The target is adenosylcobinamide kinase from Bacillales, possibly just one domain of it.

Target sequence: MQLVIGGAFSGKRKIVRERNRTFSWVSAYEGDMVEDWRTEWLEGTTLVLEGWEQWIASCLKKIENNDDIRKEFKALFQILIEEEEKRNNRVVLIMLDIGKGIVPIDKDDRRLRDIAGWIAQDAAQFAVQVEYVWNGLSRRLK

Starting nanobody (VHH), numbered sequentially along the chain: QVQLVETGGGLVQPGGSLRLSCTASGFIISTHIPTWYRQAPGKQRELVAVILAALKIINYTDSVRGRFTISRDNTKNMVYLQMNSLKPEDTAVYYCNVDSGDSWGQGTQVTVSS

Co-folded model of the target and the binder:
């Protein structure tokens, strides 16, 4: 499993799309649910999952305990790694780095920032490759 | 203090059905990730089914997909495994667990034999 992370408008999507591969793309920005990977992942393709902050925000509306949400995303990453091995194809996570900048005043925005940061750290621990993207450039962190 | 008790196992013919139950005590199941595992003789314990309730994902191991259904009843603090179209390969001790914890109950034996 690979992680591509960076700020808004950093070029994360472009960096991934310019790889010489065929992709199955699941995006919260297009209204996809995170579970749609089961039906959208075409055989012989690299799976891309993006818009994690929107899927996390959805969970925050329903569940008060951040650790309960964090546990579920960890379990999902483990499922995706198993599917990657079974299919012999790569999974790429594209995550927005929302932990940058001034801490939000609104409690709900602070909560999202905090849990998204923890989930990105967990994803980085599961990933075999981590790239940070800024200004259309990337650096391999792992 | 935390306890998980599995019930509903037994001997059944191939093609039969069983419903396993898991009763939780000392905690509330809805704040955890309920799972079913099984262990066949001489094999390692394997994941069978998991509920990711916040993500609205239910995942099964491939050998049971379409035959088994995991569910929960939060008002009764219980987790279920409905097992249909049972095969001899499903013969195992079945365990429920939460959050991939290290504490296991005694499990419930399922034997599928003609």
């Amino acid at each position: 499993m690979q992680l591509v992370i960076g700020g808004a408008f950093s070029g994360k999507r472009k960096i991934v799309r310019e790889r010489n591969r065929t992709f199955s793309w699941v995006s919260a920005y297009e209204g996809d649910m995170v579970e749609d990977w089961r039906t959208e992942w075409l055989e012989g393709t690299t799976l891309v999952l993006e818009g994690w902050e929107q899927w996390i925000a959805s969970c925050l509306k329903k569940i008060e305990n951040n650790d309960d949400i964090r546990k579920e995303f960890k379990a999902l990453f483990q499922i995706l790694i198993e599917e990657e091995e079974k299919r012999n194809n790569r999974v790429v996570l594209i995550m927005l780095d929302i932990g940058k900048g001034i801490v939000p005043i609104d409690k709900d925005d602070r909560r999202l920032r905090d849990i998204a940061g923890w989930i990105a750290q967990d994803a980085a621990q599961f990933a075999v490759q981590v790239e940070y993207v800024w200004n259309g450039l990337s650096r391999r962190l792992k | 203090q935390v306890q998980l008790v599995e019930t509903g196992g037994g001997l059944v013919q191939p093609g039969g059905s069983l419903r396993l139950s898991c009763t939780a005590s000392g905690f509330i199941i809805s704040t955890h990730i309920p799972t079913w595992y099984r262990q066949a003789p001489g094999k390692q314990r394997e994941l069978v089914a998991v509920i990711l309730a916040a993500l609205k994902i239910i995942n099964y191991t491939d050998s049971v997909r379409g035959r088994f259904t995991i569910s929960r009843d939060n008002t009764k603090n219980m987790v279920y495994l409905q097992m249909n179209s049972l095969k001899p390969e499903d013969t195992a001790v079945y365990y429920c667990n939460v959050d991939s914890g290290d504490s296991w109950g005694q499990g419930t034996q399922v034997t599928v034999s003609s």

Nothing here comes from a binding measurement; every structure and every effect is a prediction.

## Design 1: I58D

Is the nanobody a worse binder after I58D than the starting design is?

Result: Yes, it is predicted to bind worse. The binder's Ile58, in CDR2, only grazes the target's Arg38, and aspartate makes no lasting contact at all. Other contacts slip too: the binder's Ala54, Ile57 and Asp99 lose their packing against the target's Ile63, Leu76 and Lys71, respectively. Ile58 may therefore matter mostly by supporting the loop. The starting design remains the incumbent, the best so far.

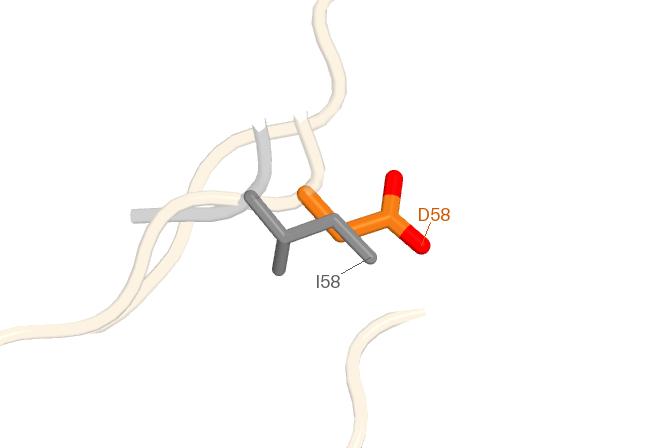
I58D, with the old side chain in gray and the new one in orange; target residues are blue in these close-ups, but none is near enough to appear here. Dashes in these pictures mark polar contacts in a single prediction; the text goes by what most predictions agree on, which may be fewer bonds.

## Design 2: K56R

Is K56R an upgrade?

Result: No, it is predicted to be a large downgrade. The binder's Lys56, in CDR2, sits near the target's Lys62, an unfavorable pairing of positive charges. Arginine keeps that pairing and adds no contact. The contacts do not explain so large a drop, and the change is set aside.

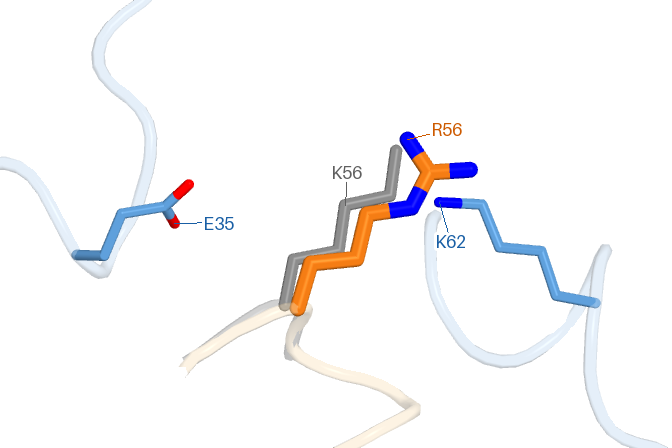
K56R beside the target's Glu35 and Lys62.

## Design 3: D99L

Is binding gained or reduced with D99L?

Result: Sharply reduced, in the prediction. The binder's Asp99, in CDR3, rests against the target's Lys71 and forms a salt bridge with it. Leucine gives up both interactions and just brushes the target's Ala75, while the binder's Arg65 ends up near the like-charged target Lys86. This spot appears to want a negative charge, so Asp99 stays.

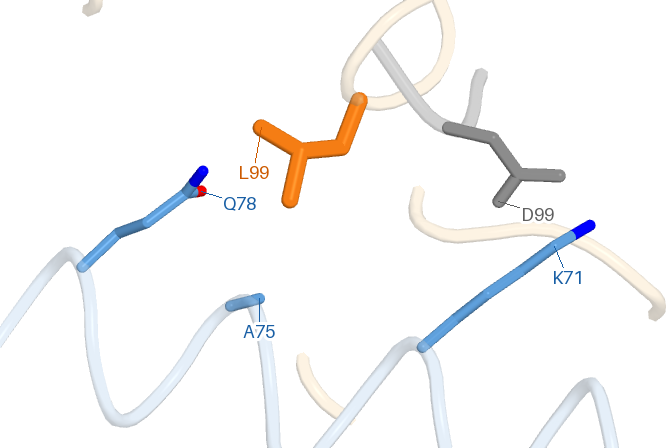
D99L with the target's Lys71, Ala75 and Gln78.

## Design 4: T31D

If we swap in the T31D variant, does the binder hold onto the target any differently?

Result: Not really; the predicted hold is about the same. The binder's Thr31, in CDR1, makes only glancing contact with the target's Asp68 and Lys71. Aspartate puts a negative charge near Asp68, but the repulsion seems to cost little, perhaps because the position is peripheral. The incumbent stands.

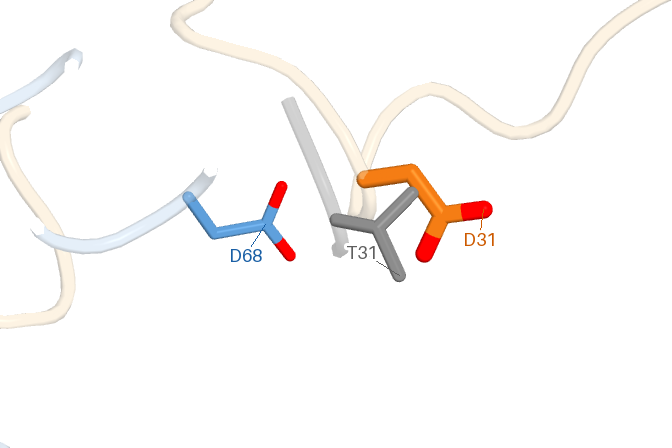
T31D next to the target's Asp68.

## Design 5: A54N

Does the A54N variant retain less affinity for the target than the incumbent?

Result: Yes, it is predicted to retain far less. The binder's Ala54, in CDR2, nestles against the target's Cys59, Ile63 and Glu72, and its backbone hydrogen-bonds to Glu72. With asparagine, the complex cannot be modelled reliably, so there are no new contacts to read. A short polar side chain plausibly suits the nonpolar Cys59 and Ile63 poorly. The change is dropped.

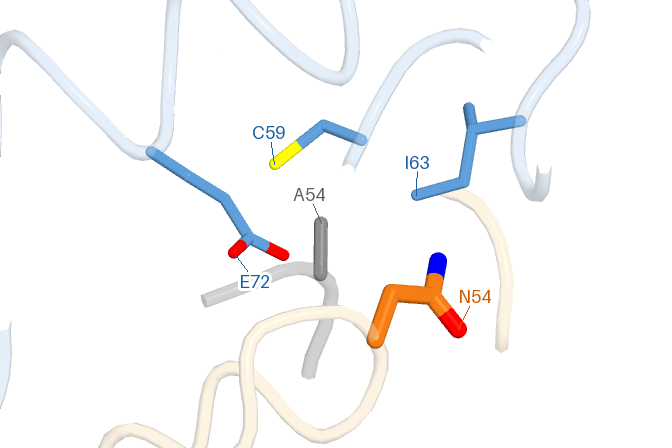
A54N laid onto the earlier design's pose, with the target's Cys59, Ile63 and Glu72.

## Design 6: A54I

Is the nanobody a worse binder after A54I than the incumbent is?

Result: No, it is predicted to bind better. Isoleucine keeps alanine's contacts, including the backbone hydrogen bond, and extends to the target's Asp68 and Ile69. The likely benefit is that a larger nonpolar side chain fills space that alanine leaves empty. This design becomes the incumbent.

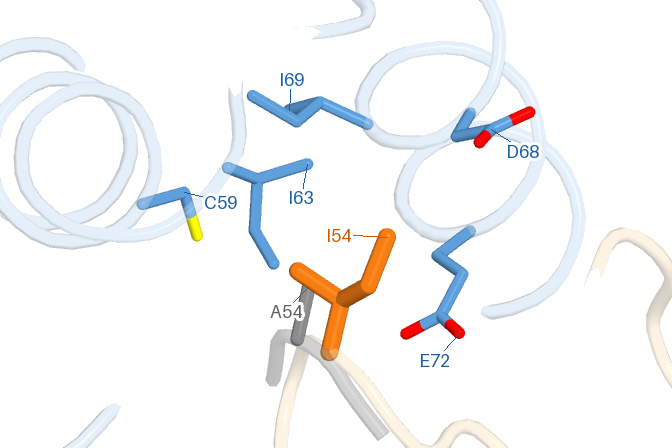
A54I among the target's Cys59, Ile63, Asp68, Ile69 and Glu72.

## Design 7: L55M + I57T

Is L55M + I57T an upgrade?

Result: No, the prediction is a steep downgrade. Both changes are in CDR2. Like the binder's Leu55, methionine lies against the target's Glu72, Phe73 and Leu76, and it also reaches Val34. The binder's Ile57 covers the target's Glu35 and Leu76, whereas threonine merely skims Glu35.

The binder's Leu52 also loses Leu76, though its Val50 gains the target's Ile79. Uncovering the hydrophobic Leu76 is a plausible cost, but the two changes cannot be judged separately. Neither is kept.

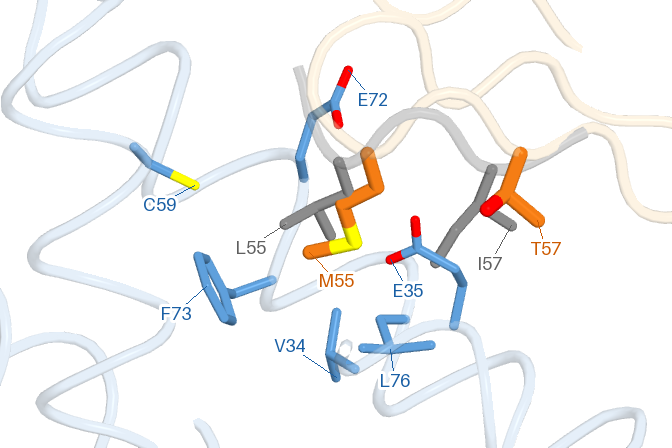
L55M + I57T with the target's Val34, Glu35, Cys59, Glu72, Phe73 and Leu76.

## Design 8: L52E

Is binding gained or reduced with L52E?

Result: Predicted binding is greatly reduced. In the incumbent, the binder's Leu52, in CDR2, leans on the target's Glu72 and Leu76. The glutamate variant yields no trustworthy binding arrangement. A negative charge would probably be unwelcome between an acidic residue and a hydrophobic one, and Leu52 stays.

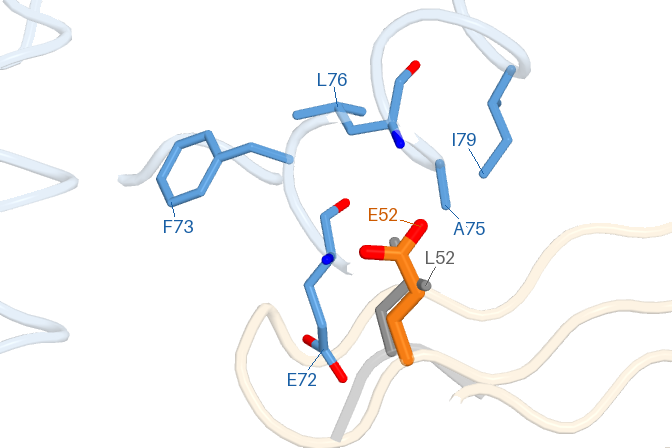
L52E with the target's Glu72, Phe73, Ala75, Leu76 and Ile79.

## Design 9: L52S

If we swap in the L52S variant, does the binder hold onto the target any differently?

Result: Yes, its predicted hold is much weaker. Again, the binder cannot be placed with confidence. Serine is small and uncharged, so charge repulsion cannot account for both results at this position. The shared problem is probably the loss of leucine's nonpolar bulk against the target's Glu72 and Leu76. The incumbent stands.

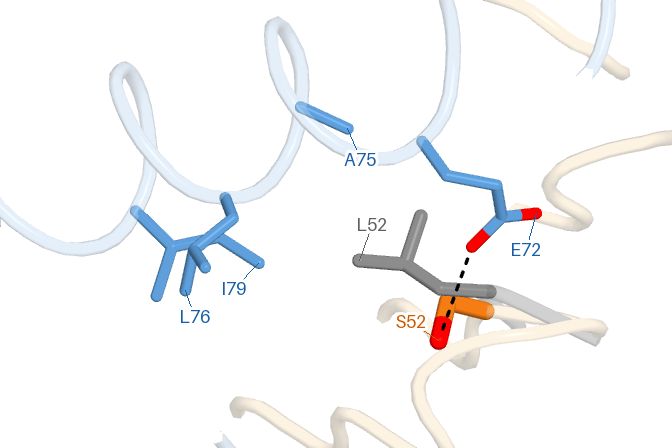
L52S with the target's Glu72, Ala75, Leu76 and Ile79.

## Design 10: L55I

Does the L55I variant retain less affinity for the target than the incumbent?

Result: No, it is predicted to hold more. Leucine and isoleucine both sit against the target's Glu72, Phe73 and Leu76, with a backbone hydrogen bond to Glu72. The visible difference is next door, where the binder's Lys56 now rests on the target's Glu35. Isoleucine branches closer to the backbone, which may settle the loop into a better fit. The new incumbent carries A54I + L55I.

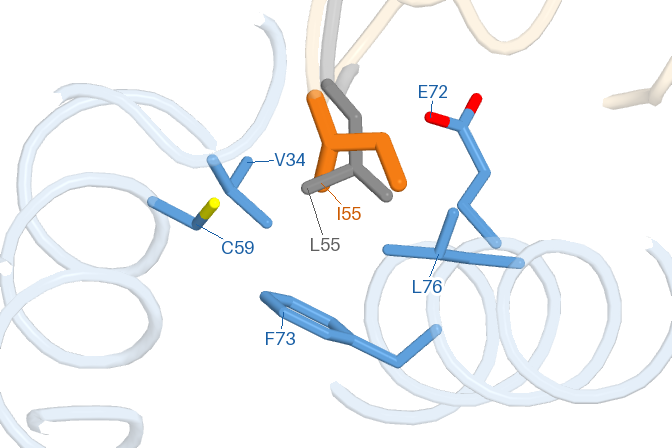
L55I with the target's Val34, Cys59, Glu72, Phe73 and Leu76.

## Design 11: I54R

Is the nanobody a worse binder after I54R than the incumbent is?

Result: Yes, it is expected to bind worse. Arginine forms salt bridges with the target's Glu64, Asp68 and Glu72, but abandons isoleucine's contacts with Cys59 and Ile63. The binder's Ile55 picks up Cys59 and its Ile57 picks up the target's Val34, while its Lys56 and Asp99 lose their packing against Glu35 and Lys71.

Salt bridges carry a cost in displaced water, and here they apparently fail to repay the lost nonpolar fit. Ile54 stays.

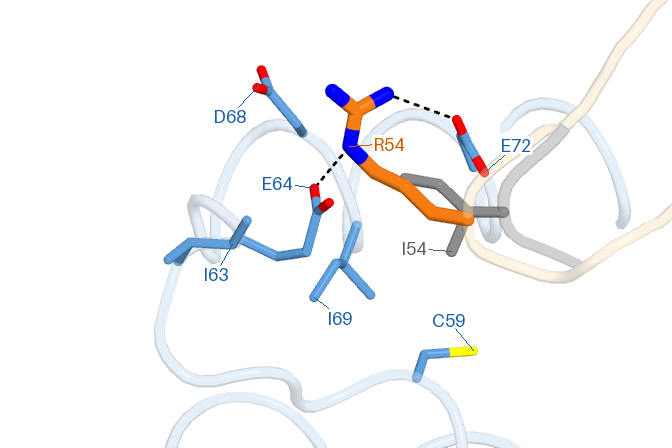
I54R among the target's Cys59, Ile63, Glu64, Asp68, Ile69 and Glu72.

## Design 12: H32S + I55L

Is H32S + I55L an upgrade?

Result: No, it is a predicted downgrade. In CDR1, the binder's His32 lightly touches the target's Lys71, and serine makes an equally faint contact with Glu72. Restoring leucine at binder position 55 preserves that residue's partners, but Lys56 comes away from the target's Glu35. This mirrors design 10, so the reversal is a likely contributor, while the effect of H32S alone is unknown. Both changes are dropped.

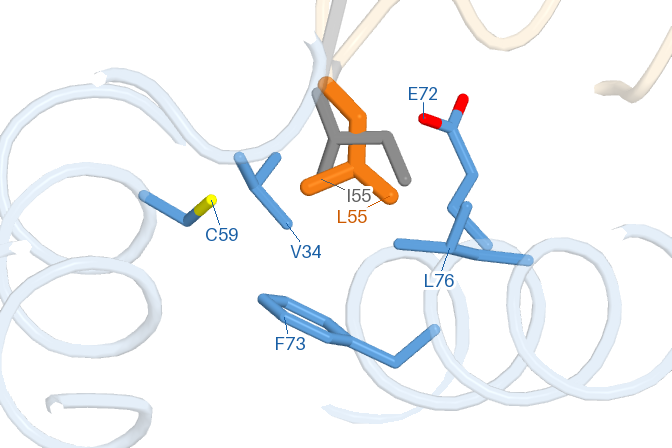
I55L with the target's Val34, Cys59, Glu72, Phe73 and Leu76.

## Design 13: K56R + S100Y

Is binding gained or reduced with K56R + S100Y?

Result: Gained, according to the prediction. The binder's Arg56 rests on the target's Glu35 as lysine did and adds a salt bridge to it, although Lys62 is still close. In CDR3, the binder's Ser100 has no consistent partner, whereas tyrosine reaches the target's Ala75.

K56R alone fared very poorly in design 2, before Ile54 and Ile55 were present. The altered loop may now position arginine better, or tyrosine may supply the gain; this design cannot tell them apart. Both changes join the incumbent.

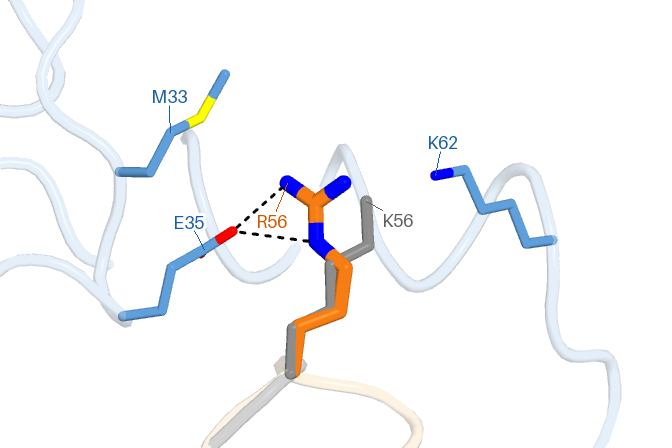
K56R with the target's Met33, Glu35 and Lys62.

## Design 14: I54L + I55M

If we swap in the I54L + I55M variant, does the binder hold onto the target any differently?

Result: Yes, it loses much of its predicted hold. The binder's Leu54 keeps most of isoleucine's partners but misses the target's Asp68, and Met55 adds the target's Val34. The binder's Leu52 trades Glu72 for Ile79, its Arg56 stops packing against Glu35, and its Thr31 loses a backbone hydrogen bond to Lys71.

Both replacements are nonpolar, so shape seems to matter as well as hydrophobicity. Neither change can be blamed alone, and neither is kept.

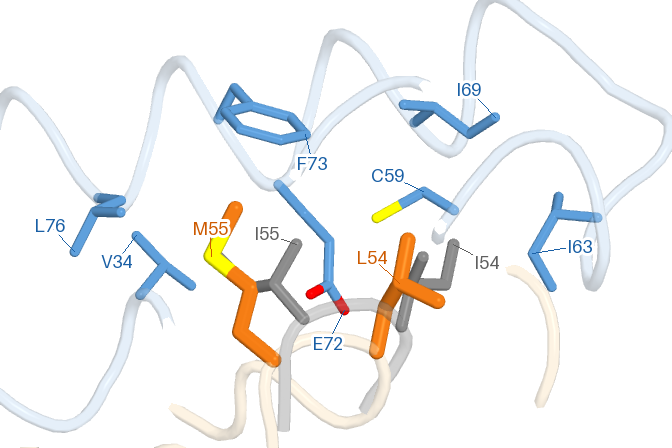
I54L + I55M with the target's Val34, Cys59, Ile63, Ile69, Glu72, Phe73 and Leu76.

## Design 15: R56T

Does the R56T variant retain less affinity for the target than the incumbent?

Result: Yes, far less is predicted. Threonine escapes the repulsion from the target's Lys62 and makes a backbone hydrogen bond to Arg38, but forfeits the packing and salt bridge with Glu35. The binder's Leu52 shifts from the target's Ala75 and Leu76 to Ile79, and its Ile33 from Glu72 to Ala75. In this loop, a long side chain reaching Glu35 seems to help keep the interface aligned. Arg56 stays.

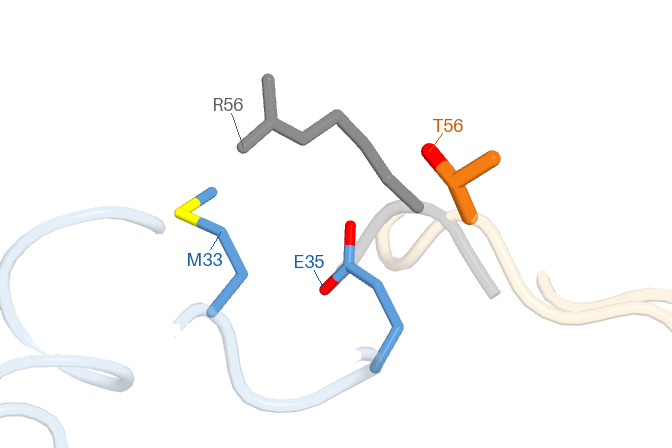
R56T beside the target's Met33 and Glu35.

## What this target wants

The best design overall is design 13, carrying A54I + L55I + K56R + S100Y. It has a confidently modelled interface and is predicted to bind far better than the starting nanobody.

Final sequence: QVQLVETGGGLVQPGGSLRLSCTASGFIISTHIPTWYRQAPGKQRELVAVILAIIRIINYTDSVRGRFTISRDNTKNMVYLQMNSLKPEDTAVYYCNVDYGDSWGQGTQVTVSS

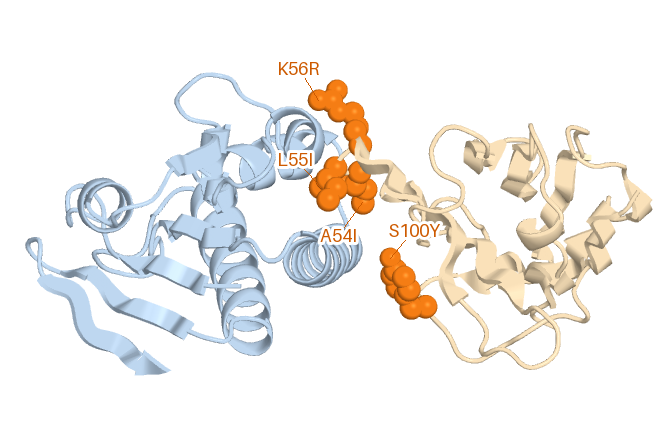
The final complex, with the target in pale blue, the binder in pale orange and the side chains that differ from the start as orange spheres.

The predictions favor a nonpolar, closely fitted CDR2 against a largely helical surface. The binder's backbone at positions 53 to 55 hydrogen-bonds to the target's Glu72. Around that anchor, they favor isoleucine at binder position 54 for the target's Cys59, Ile63 and Ile69, and at 55 for Phe73 and Leu76. The binder's Leu52 and Ile57 also cover Leu76, and its Ile58 is worth keeping despite little direct contact.

Charges are favored around this core, with the binder's Asp99 paired to the target's Lys71 and its Arg56 to Glu35. Arg56 is supported only alongside Ile54, Ile55 and Tyr100, which adds contact with the target's Ala75. The binder's Asn59 and Asp62 pair with the target's Arg38 and Lys86, but are never varied.

The predictions argue against polar or charged side chains at binder positions 52 and 54, even when they offer salt bridges, and against removing the acid at 99 or shortening 56 to threonine. Methionine at 55 also calls for caution, though it appears only alongside other changes.